# Editing a nanobody against a bacterial YdhG-like domain-containing protein

The target was a bacterial YdhG-like domain-containing protein.

Target sequence: MSTFELKSDPKVKAVFDKYPEYVRDKMNRLRALVIETAEETPSVNVLEETLKWGEPSYITKNGSTLRMDWKAKTPEQYALFFQCSSRLVETFRIVFEEDFKFEGNRAIIFEMNQKLPIEQLKECIKATLTYHEVKHLMTLGI

Starting nanobody, numbered sequentially along the chain: DVQLVESGGGLVQPGGSLRLSCAASESVPSPYNMAWYRQGPGEQRELVAVILKNGDPLYADSVKGRFTISRDNAKNMVYLLMSNLRPEDTAVYYCNRLGRGPWGQGTQVTVSS

Predicted starting complex, target first:
């Protein structure tokens, strides 16, 4: 087996195509970061891209499901979503409080004109995609 | 960027105690979560303890019950009191804002009989 494989459900593209053009670029940027992070993470050999409740969702063997979405009700924001029962957002808030806006214990919220803190975001994504490997660590390996 | 200078390391026997200090420039903002890390010979840097901006501490399992982190925001100081030291605590200890670099020189702690 080669080192990395993306298994993408064709229906995910249809969801991205339905975003307004300005939003689509932002959502595709998030998608690219998730794929890049997975590709750069040695313990991640397969990344599954699928839909959960109509939202692009990213699944690894030993990770927690990562989701992303944009809603017309809040047109100026888009988000990454995390399992609220995990230690993910709780930990991200402790480590990266000044870098991100959080919603409850479930989301990182982005504004449309925000410059993304790429390195910090990739750390959050990595921790999510390897969650069950790192969940015993104080700050999830961050 | 804030400058952080670690001190207080040294040679100590097993079972001994040391207090490490982290001095910050006078512009160190009090709202940050602060941390101590350590790096042993040939090892990756690991997080040892965190002191949240509200004063609540968090500890790695390897040091719970032996180490105490504290802060004095008026003096821009963070401390790590290490008790019941073991040879495996031998490392260079670094103070930093949680999740940040670049790293300073650190302070060497050596636990040896």
């Amino acid at each position: 087996m080669s080192t990395f494989e993306l298994k993408s459900d064709p229906k995910v593209k249809a969801v991205f195509d339905k975003y307004p053009e300005y939003v689509r670029d932002k959502m595709n940027r998030l998608r690219a970061l998730v794929i890049e992070t997975a590709e750069e993470t040695p313990s991640v050999n397969v990344l599954e891209e699928t839909l959960k409740w109509g939202e692009p969702s990213y699944i690894t063997k030993n990770g927690s499901t990562l989701r992303m979405d944009w809603k017309a009700k809040t047109p100026e924001q888009y988000a990454l979503f995390f399992q609220c029962s995990s230690r993910l957002v709780e930990t991200f808030r402790i480590v990266f409080e000044e870098d991100f806006k959080f919603e409850g214990n479930r989301a990182i919220i982005f504004e449309m004109n925000q410059k993304l803190p790429i390195e910090q975001l990739k750390e959050c994504i990595k921790a999510t995609l390897t969650y069950h490997e790192v969940k015993h660590l104080m700050t999830l390996g961050i | 960027d804030v400058q952080l200078v670690e001190s207080g390391g040294g040679l100590v026997q097993p079972g001994g105690s040391l207090r490490l200090s982290c001095a910050a420039s006078e512009s160190v903002p009090s709202p940050y979560n602060m941390a101590w890390y350590r790096q042993g010979p040939g090892e990756q840097r690991e997080l040892v303890a965190v002191i949240l901006k509200n004063g609540d501490p968090l500890y790695a399992d390897s040091v719970k019950g032996r180490f105490t982190i504290s802060r004095d925001n008026a003096k821009n100081m963070v401390y790590l009191l290490m008790s019941n030291l073991r040879p495996e605590d031998t490392a260079v200890y670094y103070c930093n804002r949680l999740g940040r670099g670049p790293w300073g020189q650190g302070t060497q702690v050596t636990v040896s009989s």

Binding was never measured, and every structure and outcome described here is a computational prediction.

## Round 1: Positions 31 and 32

Two edits were made in the nanobody's CDR1, proline 31 to leucine and tyrosine 32 to histidine. Pro31 had no consistent contact with the target, and Tyr32 only grazed target Glu98. Predicted affinity rose, and the variant became the incumbent, the design on which further edits were made.

Leu31 and His32 each brushed target Glu97, but the clearer gains lay elsewhere in the binder. Leu52 now packed against target Ile94, Arg97 formed a salt bridge with target Glu97, and Arg100 hydrogen-bonded to the backbone of target Val95. The pair may have helped the neighbouring loops settle onto the target, although neither edit could be credited alone.

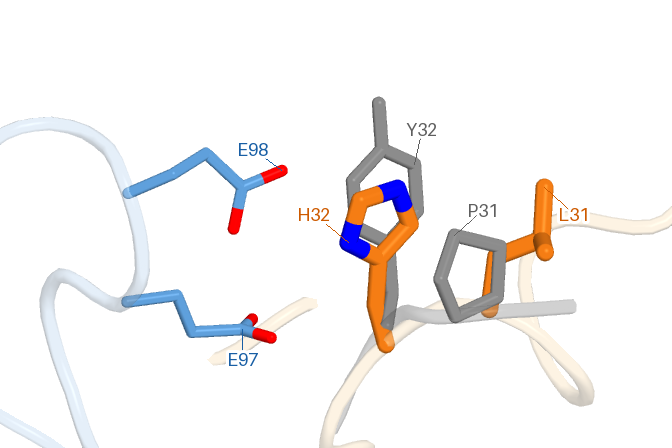
Binder proline 31 to leucine and tyrosine 32 to histidine, with old side chains in gray, new ones in orange, and target Glu97 and Glu98 in blue. In every panel, a dashed line is a polar contact in that particular model; some don't hold up in repeat predictions, and the text doesn't count them.

## Round 2: Position 58

In CDR2, the edit was leucine 58 to lysine. The leucine had rested lightly against target Ile94 and Met138. The variant was expected to be a much weaker binder and was discarded.

The model could no longer place the nanobody reliably, so no new contacts could be assigned. A compact, branched leucine plausibly fitted beside these hydrophobic target residues better than a long, flexible lysine.

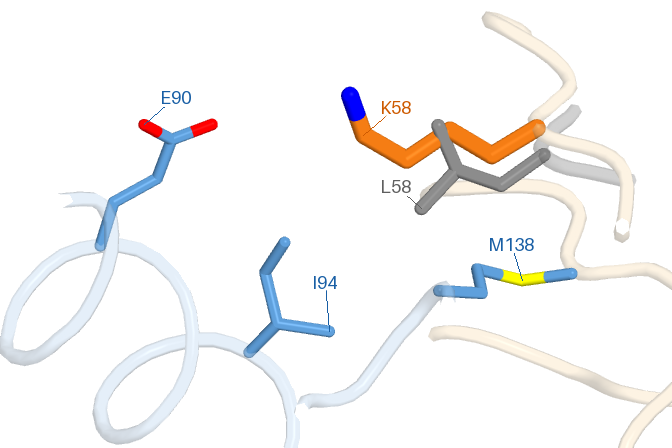
Binder leucine 58 to lysine, with target Glu90, Ile94 and Met138.

## Round 3: Position 58

Changing leucine 58 to phenylalanine kept a hydrophobic side chain where the binder skimmed target Ile94 and Met138. Predicted affinity fell sharply, and the incumbent stood.

No dependable binding arrangement emerged. Hydrophobicity alone thus seemed insufficient here, and the broad, rigid ring may have been the wrong size or shape.

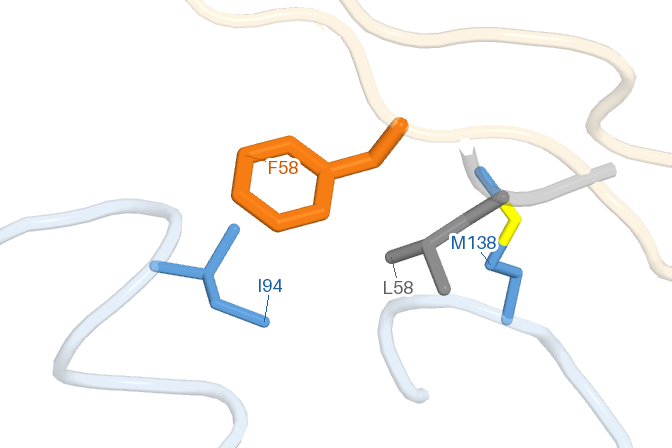
Binder leucine 58 to phenylalanine, beside target Ile94 and Met138.

## Round 4: Position 100

CDR3 received the edit arginine 100 to methionine. The arginine had formed a salt bridge with target Asp99 and hydrogen bonds to the backbone of target Val95 and Phe96. The edit was predicted to diminish binding and was not kept.

Met100 made only glancing contact with target Asp99, and binder Leu52 lost its packing against target Ile94. Methionine has much of arginine's reach but lacks the guanidinium group, which had probably secured the loop by engaging both a carboxylate and backbone carbonyls.

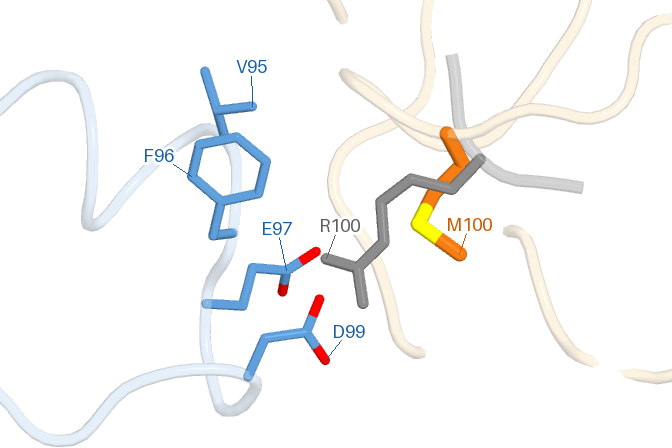
Binder arginine 100 to methionine, with target Val95, Phe96, Glu97 and Asp99.

## Round 5: Positions 58 and 100

Leucine 58 to tyrosine was combined with arginine 100 to methionine. Binder Leu58 had lightly touched target Ile94 and Met138, while Arg100 had engaged target Asp99 and the nearby backbone. By the model, this variant was far less likely to bind, and both edits were dropped.

Its placement was too uncertain to yield contacts. Because the loss exceeded that from Met100 alone, the tyrosine appeared to add a penalty of its own, consistent with a poor fit for rings at position 58.

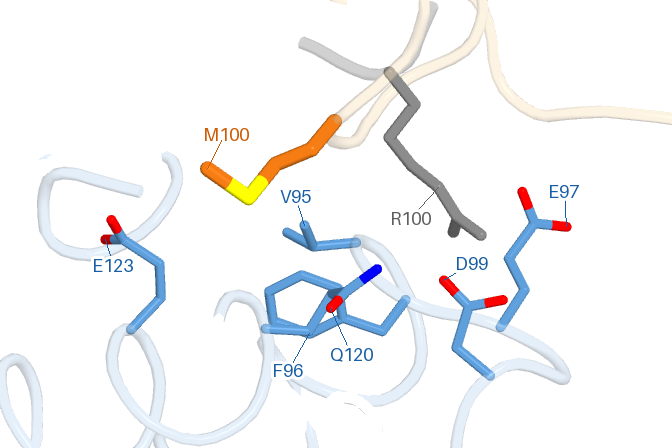
Binder arginine 100 to methionine, with target Val95, Phe96, Glu97, Asp99, Gln120 and Glu123.

## Round 6: Position 58

The edit leucine 58 to arginine put a positive charge where the binder had grazed target Ile94 and Met138. A large fall in predicted affinity left the incumbent in place.

The model settled on no credible complex. Although arginine served the binder well next to target Asp99, here it was probably too long and polar to stand in for leucine.

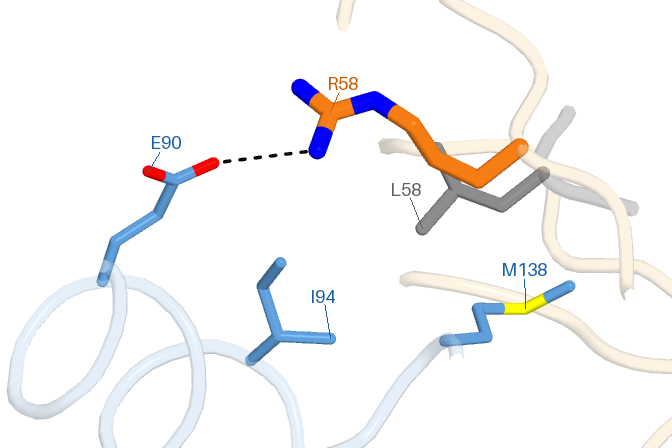
Binder leucine 58 to arginine, with target Glu90, Ile94 and Met138.

## Round 7: Position 98

In CDR3, leucine 98 to tryptophan enlarged a side chain that had packed against target Ile94. This was predicted to diminish binding greatly, so the leucine was retained.

The variant could not be positioned with confidence. One reading is that leucine already filled the available space, leaving too little room for an indole ring without displacing the loop.

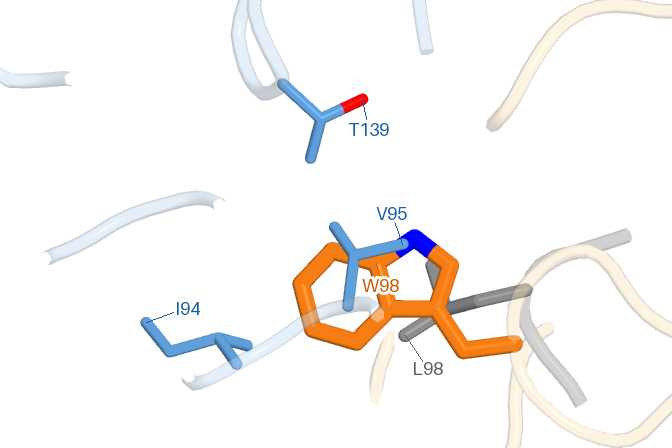
Binder leucine 98 to tryptophan, with target Ile94, Val95 and Thr139.

## Round 8: Positions 29 and 59

This round paired proline 29 to valine in CDR1 with tyrosine 59 to phenylalanine in CDR2. Pro29 had made no lasting contact, and Tyr59 had just reached target Met138. The variant was expected to be a stronger binder and replaced the incumbent.

The contacts did not explain the gain: Val29 still had no steady partner, and Phe59 brushed target Met138 as before. Releasing proline's backbone constraint or removing a hydroxyl near a nonpolar side chain might have helped, but the edits were not separated.

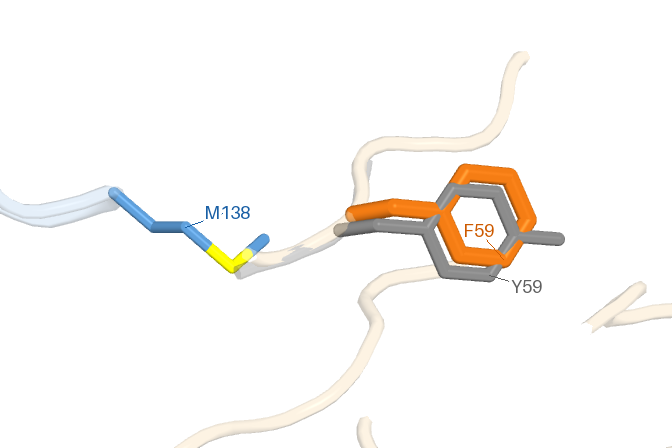
Binder tyrosine 59 to phenylalanine, beside target Met138.

## Round 9: Position 100

The edit arginine 100 to lysine preserved the binder's charge. In the new incumbent, Arg100 formed a salt bridge with target Asp99 and hydrogen-bonded to the backbone of target Phe96. Predicted affinity fell, and arginine stayed.

Lys100 kept the salt bridge, hydrogen-bonded to the backbone of target Val95 and Phe96, and packed against the latter, so the contacts offered no clear reason for the loss. Arginine's flat guanidinium group may have offered better geometry than lysine's amine.

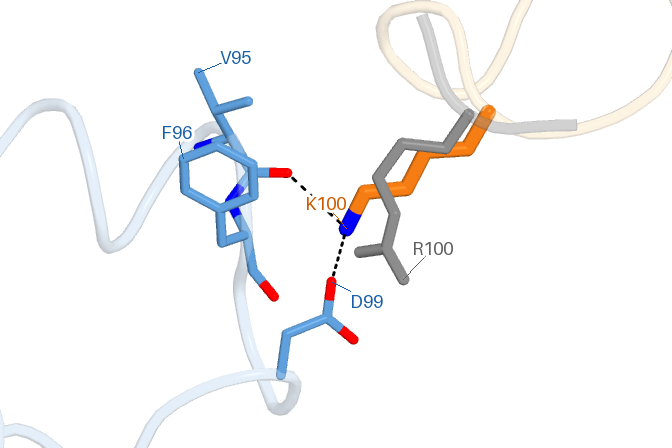
Binder arginine 100 to lysine, with target Val95, Phe96 and Asp99.

## Round 10: Positions 32 and 59

Histidine 32 to arginine was accompanied by a reversion, phenylalanine 59 to tyrosine. These binder residues had made slight contact with target Glu97 and Met138, respectively. The model judged the variant less likely to bind, and neither edit was carried forward.

Arg32 gained a salt bridge with target Glu98, while binder Arg97 lost its bridge with target Glu97. The new ion pair may have displaced a more useful one, although the restored hydroxyl at position 59 could also have contributed.

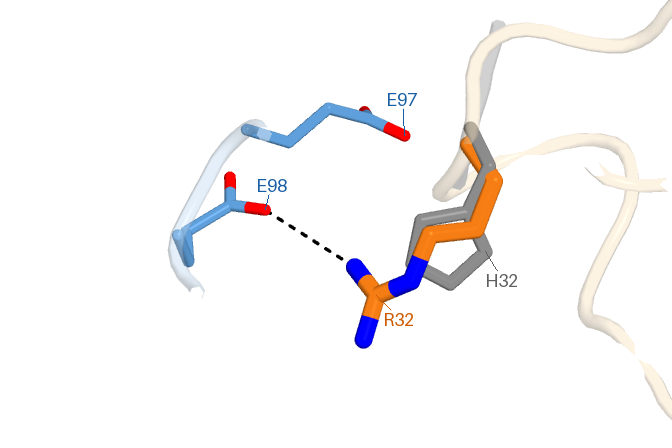
Binder histidine 32 to arginine, with target Glu97 and Glu98.

## Round 11: Positions 31 and 58

The binder edits were leucine 31 to tyrosine and leucine 58 to tryptophan. Leu31 had skimmed target Glu97, and Leu58 had lain at the edge of target Ile94 and Met138. Together they were predicted to diminish binding severely, and the incumbent was unchanged.

No trustworthy contacts could be read from the model. Given the earlier results at position 58, the bulky tryptophan was the likelier cause, but the effect of Tyr31 remained unknown.

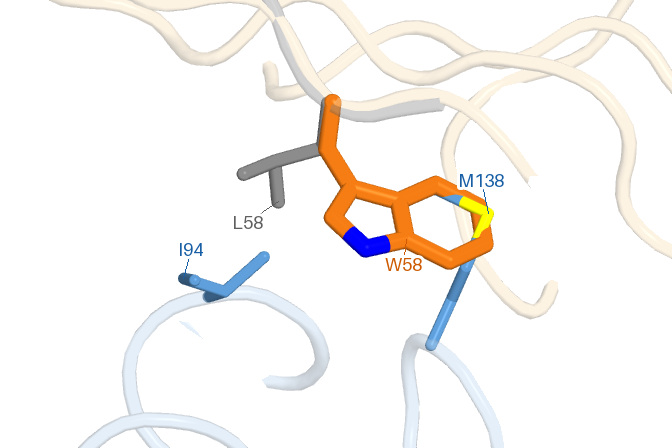
Binder leucine 58 to tryptophan, laid onto the incumbent's pose, with target Ile94 and Met138.

## Round 12: Positions 33 and 58

Asparagine 33 to arginine was introduced together with leucine 58 to tryptophan. Binder Asn33 had hydrogen-bonded to the backbone of target Ile94, packed against target Glu97, and bonded to that glutamate through its own backbone. Leu58 had brushed target Ile94 and Met138. Predicted affinity fell steeply, and the pair was rejected.

The nanobody had no well-defined position on the target. Both edits added bulk at the interface, and either could have disturbed the fit.

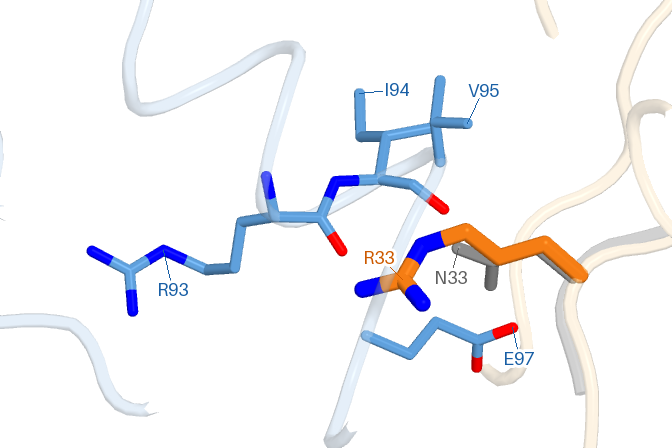
Binder asparagine 33 to arginine, superimposed on the incumbent's pose, with target Arg93, Ile94, Val95 and Glu97.

## Round 13: Position 33

Asparagine 33 to arginine was then made alone, replacing the binder residue that hydrogen-bonded to target Ile94 and Glu97. The result was expected to be a far weaker binder, and Asn33 was kept.

Again the complex was poorly defined, so this edit sufficed to disrupt the prediction. A short amide can bond to the target backbone at close range, whereas arginine probably could not fit the same space.

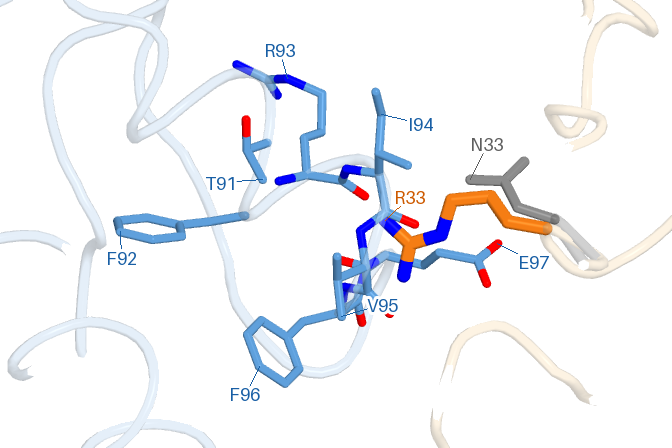
Binder asparagine 33 to arginine, laid onto the incumbent's pose, with the target stretch from Thr91 to Glu97.

## Round 14: Position 32

The edit histidine 32 to tyrosine restored the starting residue at a binder position that only grazed target Glu97. By the model, the variant was much less likely to bind, and histidine remained.

No reliable complex was obtained, a loss that the histidine's slight contact did not explain. Tyrosine had been accommodated in the starting design, so its effect apparently depended on context. The smaller ring may have better suited a CDR1 that now carried Val29 and Leu31.

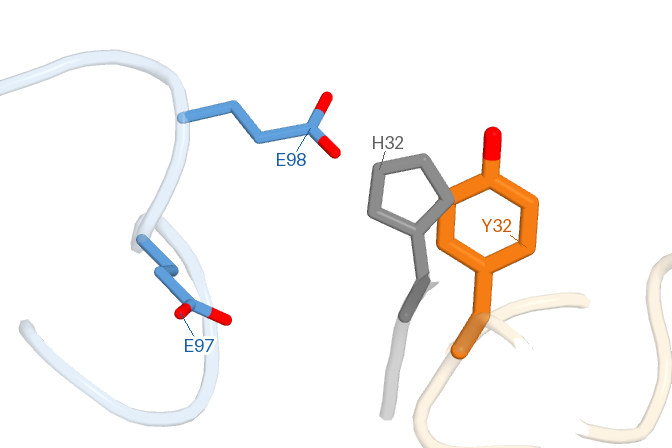
Binder histidine 32 to tyrosine, with target Glu97 and Glu98.

## Round 15: Positions 33 and 97

Asparagine 33 to arginine was paired with arginine 97 to leucine in CDR3. Binder Asn33 had hydrogen-bonded to target Ile94 and Glu97, and binder Arg97 had formed a salt bridge with the same glutamate. The combination was predicted to diminish binding sharply and was set aside.

The model found no convincing placement. Removing an arginine from CDR3 therefore did not offset adding one to CDR1. Losing the salt bridge was plausibly costly too, but Arg33 alone had already produced a large loss.

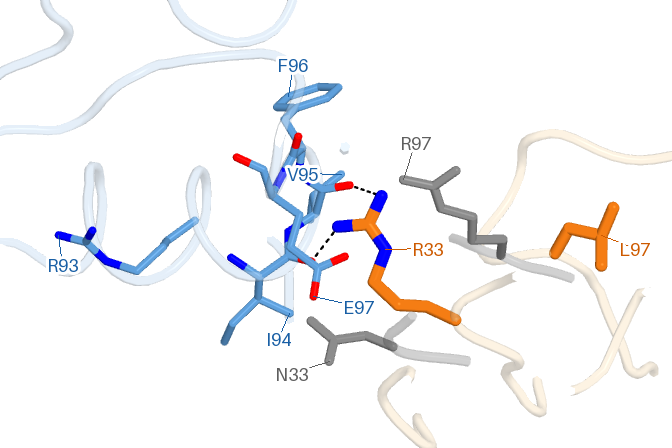
Binder asparagine 33 to arginine and arginine 97 to leucine, with target Arg93, Ile94, Val95, Phe96 and Glu97.

## Round 16: Positions 59 and 98

This round combined phenylalanine 59 to asparagine with leucine 98 to proline. Binder Phe59 had lightly contacted target Met138, and Leu98 had packed against target Ile94. Predicted affinity fell, so the incumbent was retained.

Asn59 still brushed target Met138, while Pro98 packed against target Val95 instead of Ile94. Proline's shorter reach and constrained backbone may have loosened the hydrophobic fit, though its effect could not be separated from that of the polar residue at position 59.

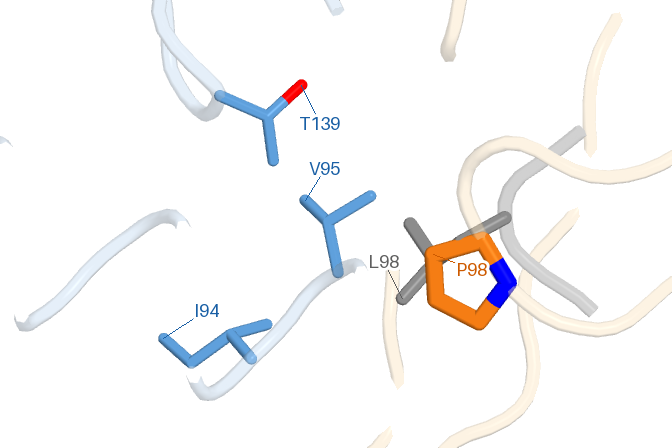
Binder leucine 98 to proline, with target Ile94, Val95 and Thr139.

## Round 17: Position 99

In CDR3, glycine 99 to tyrosine placed a large side chain at a position with no consistent target contact. The edit was predicted to boost binding, and the variant became the incumbent.

Tyr99 packed against target Val95, Phe96, Gln120, Glu123 and Ile142. The ring probably covered a partly hydrophobic surface that glycine had left unused. Unlike the aromatic edits at binder positions 58 and 98, it added packing without sacrificing an existing side chain.

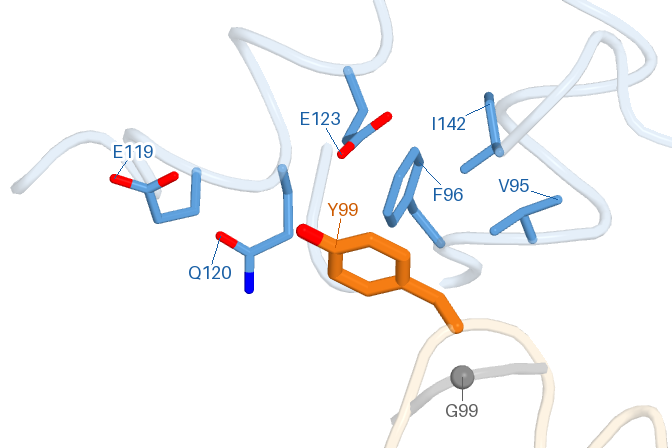
Binder glycine 99 to tyrosine, with target Val95, Phe96, Glu119, Gln120, Glu123 and Ile142.

## The resulting design

The best design overall came from round 17 and carried five edits: proline 29 to valine, proline 31 to leucine, tyrosine 32 to histidine, tyrosine 59 to phenylalanine and glycine 99 to tyrosine. It was expected to be a much stronger binder than the starting nanobody, although its interface was predicted with only moderate confidence.

Final sequence: DVQLVESGGGLVQPGGSLRLSCAASESVVSLHNMAWYRQGPGEQRELVAVILKNGDPLFADSVKGRFTISRDNAKNMVYLLMSNLRPEDTAVYYCNRLYRGPWGQGTQVTVSS

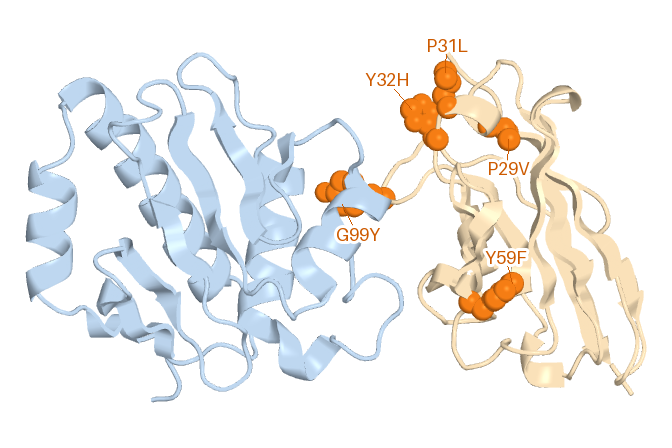
The whole final complex, with the target in pale blue, the binder in pale orange, and side chains that differ from the start as orange spheres.

## What the target wanted from a binder

The predictions favored hydrophobic packing around target Ile94, Val95, Phe96 and Met138. Binder Leu52 and Leu98 covered target Ile94, with Leu98 also reaching Val95. Binder Leu47 and Val50, which were never varied, lay against target Met138. An aromatic side chain at binder position 99 extended this packing to target Phe96, Gln120, Glu123 and Ile142.

Alongside this surface, the model preferred a short amide at binder position 33 for hydrogen bonding to the target backbone. Arginines at binder positions 97 and 100 paired with target Glu97 and Asp99, and at position 100 even lysine was an inferior substitute. At the margins, the predictions favored keeping binder His32 and Leu58 despite their slight contacts, whereas Val29, Leu31 and Phe59 were supported only as members of paired edits.

The predictions argued against aromatic or long, positively charged residues at binder position 58, arginine at 33, tryptophan at 98, methionine at 100 and a return to tyrosine at 32. Arginine at 32 and proline at 98 were also suspect, though neither was tested alone. Added bulk was favored where it reached unused target surface and left the existing interface side chains in place.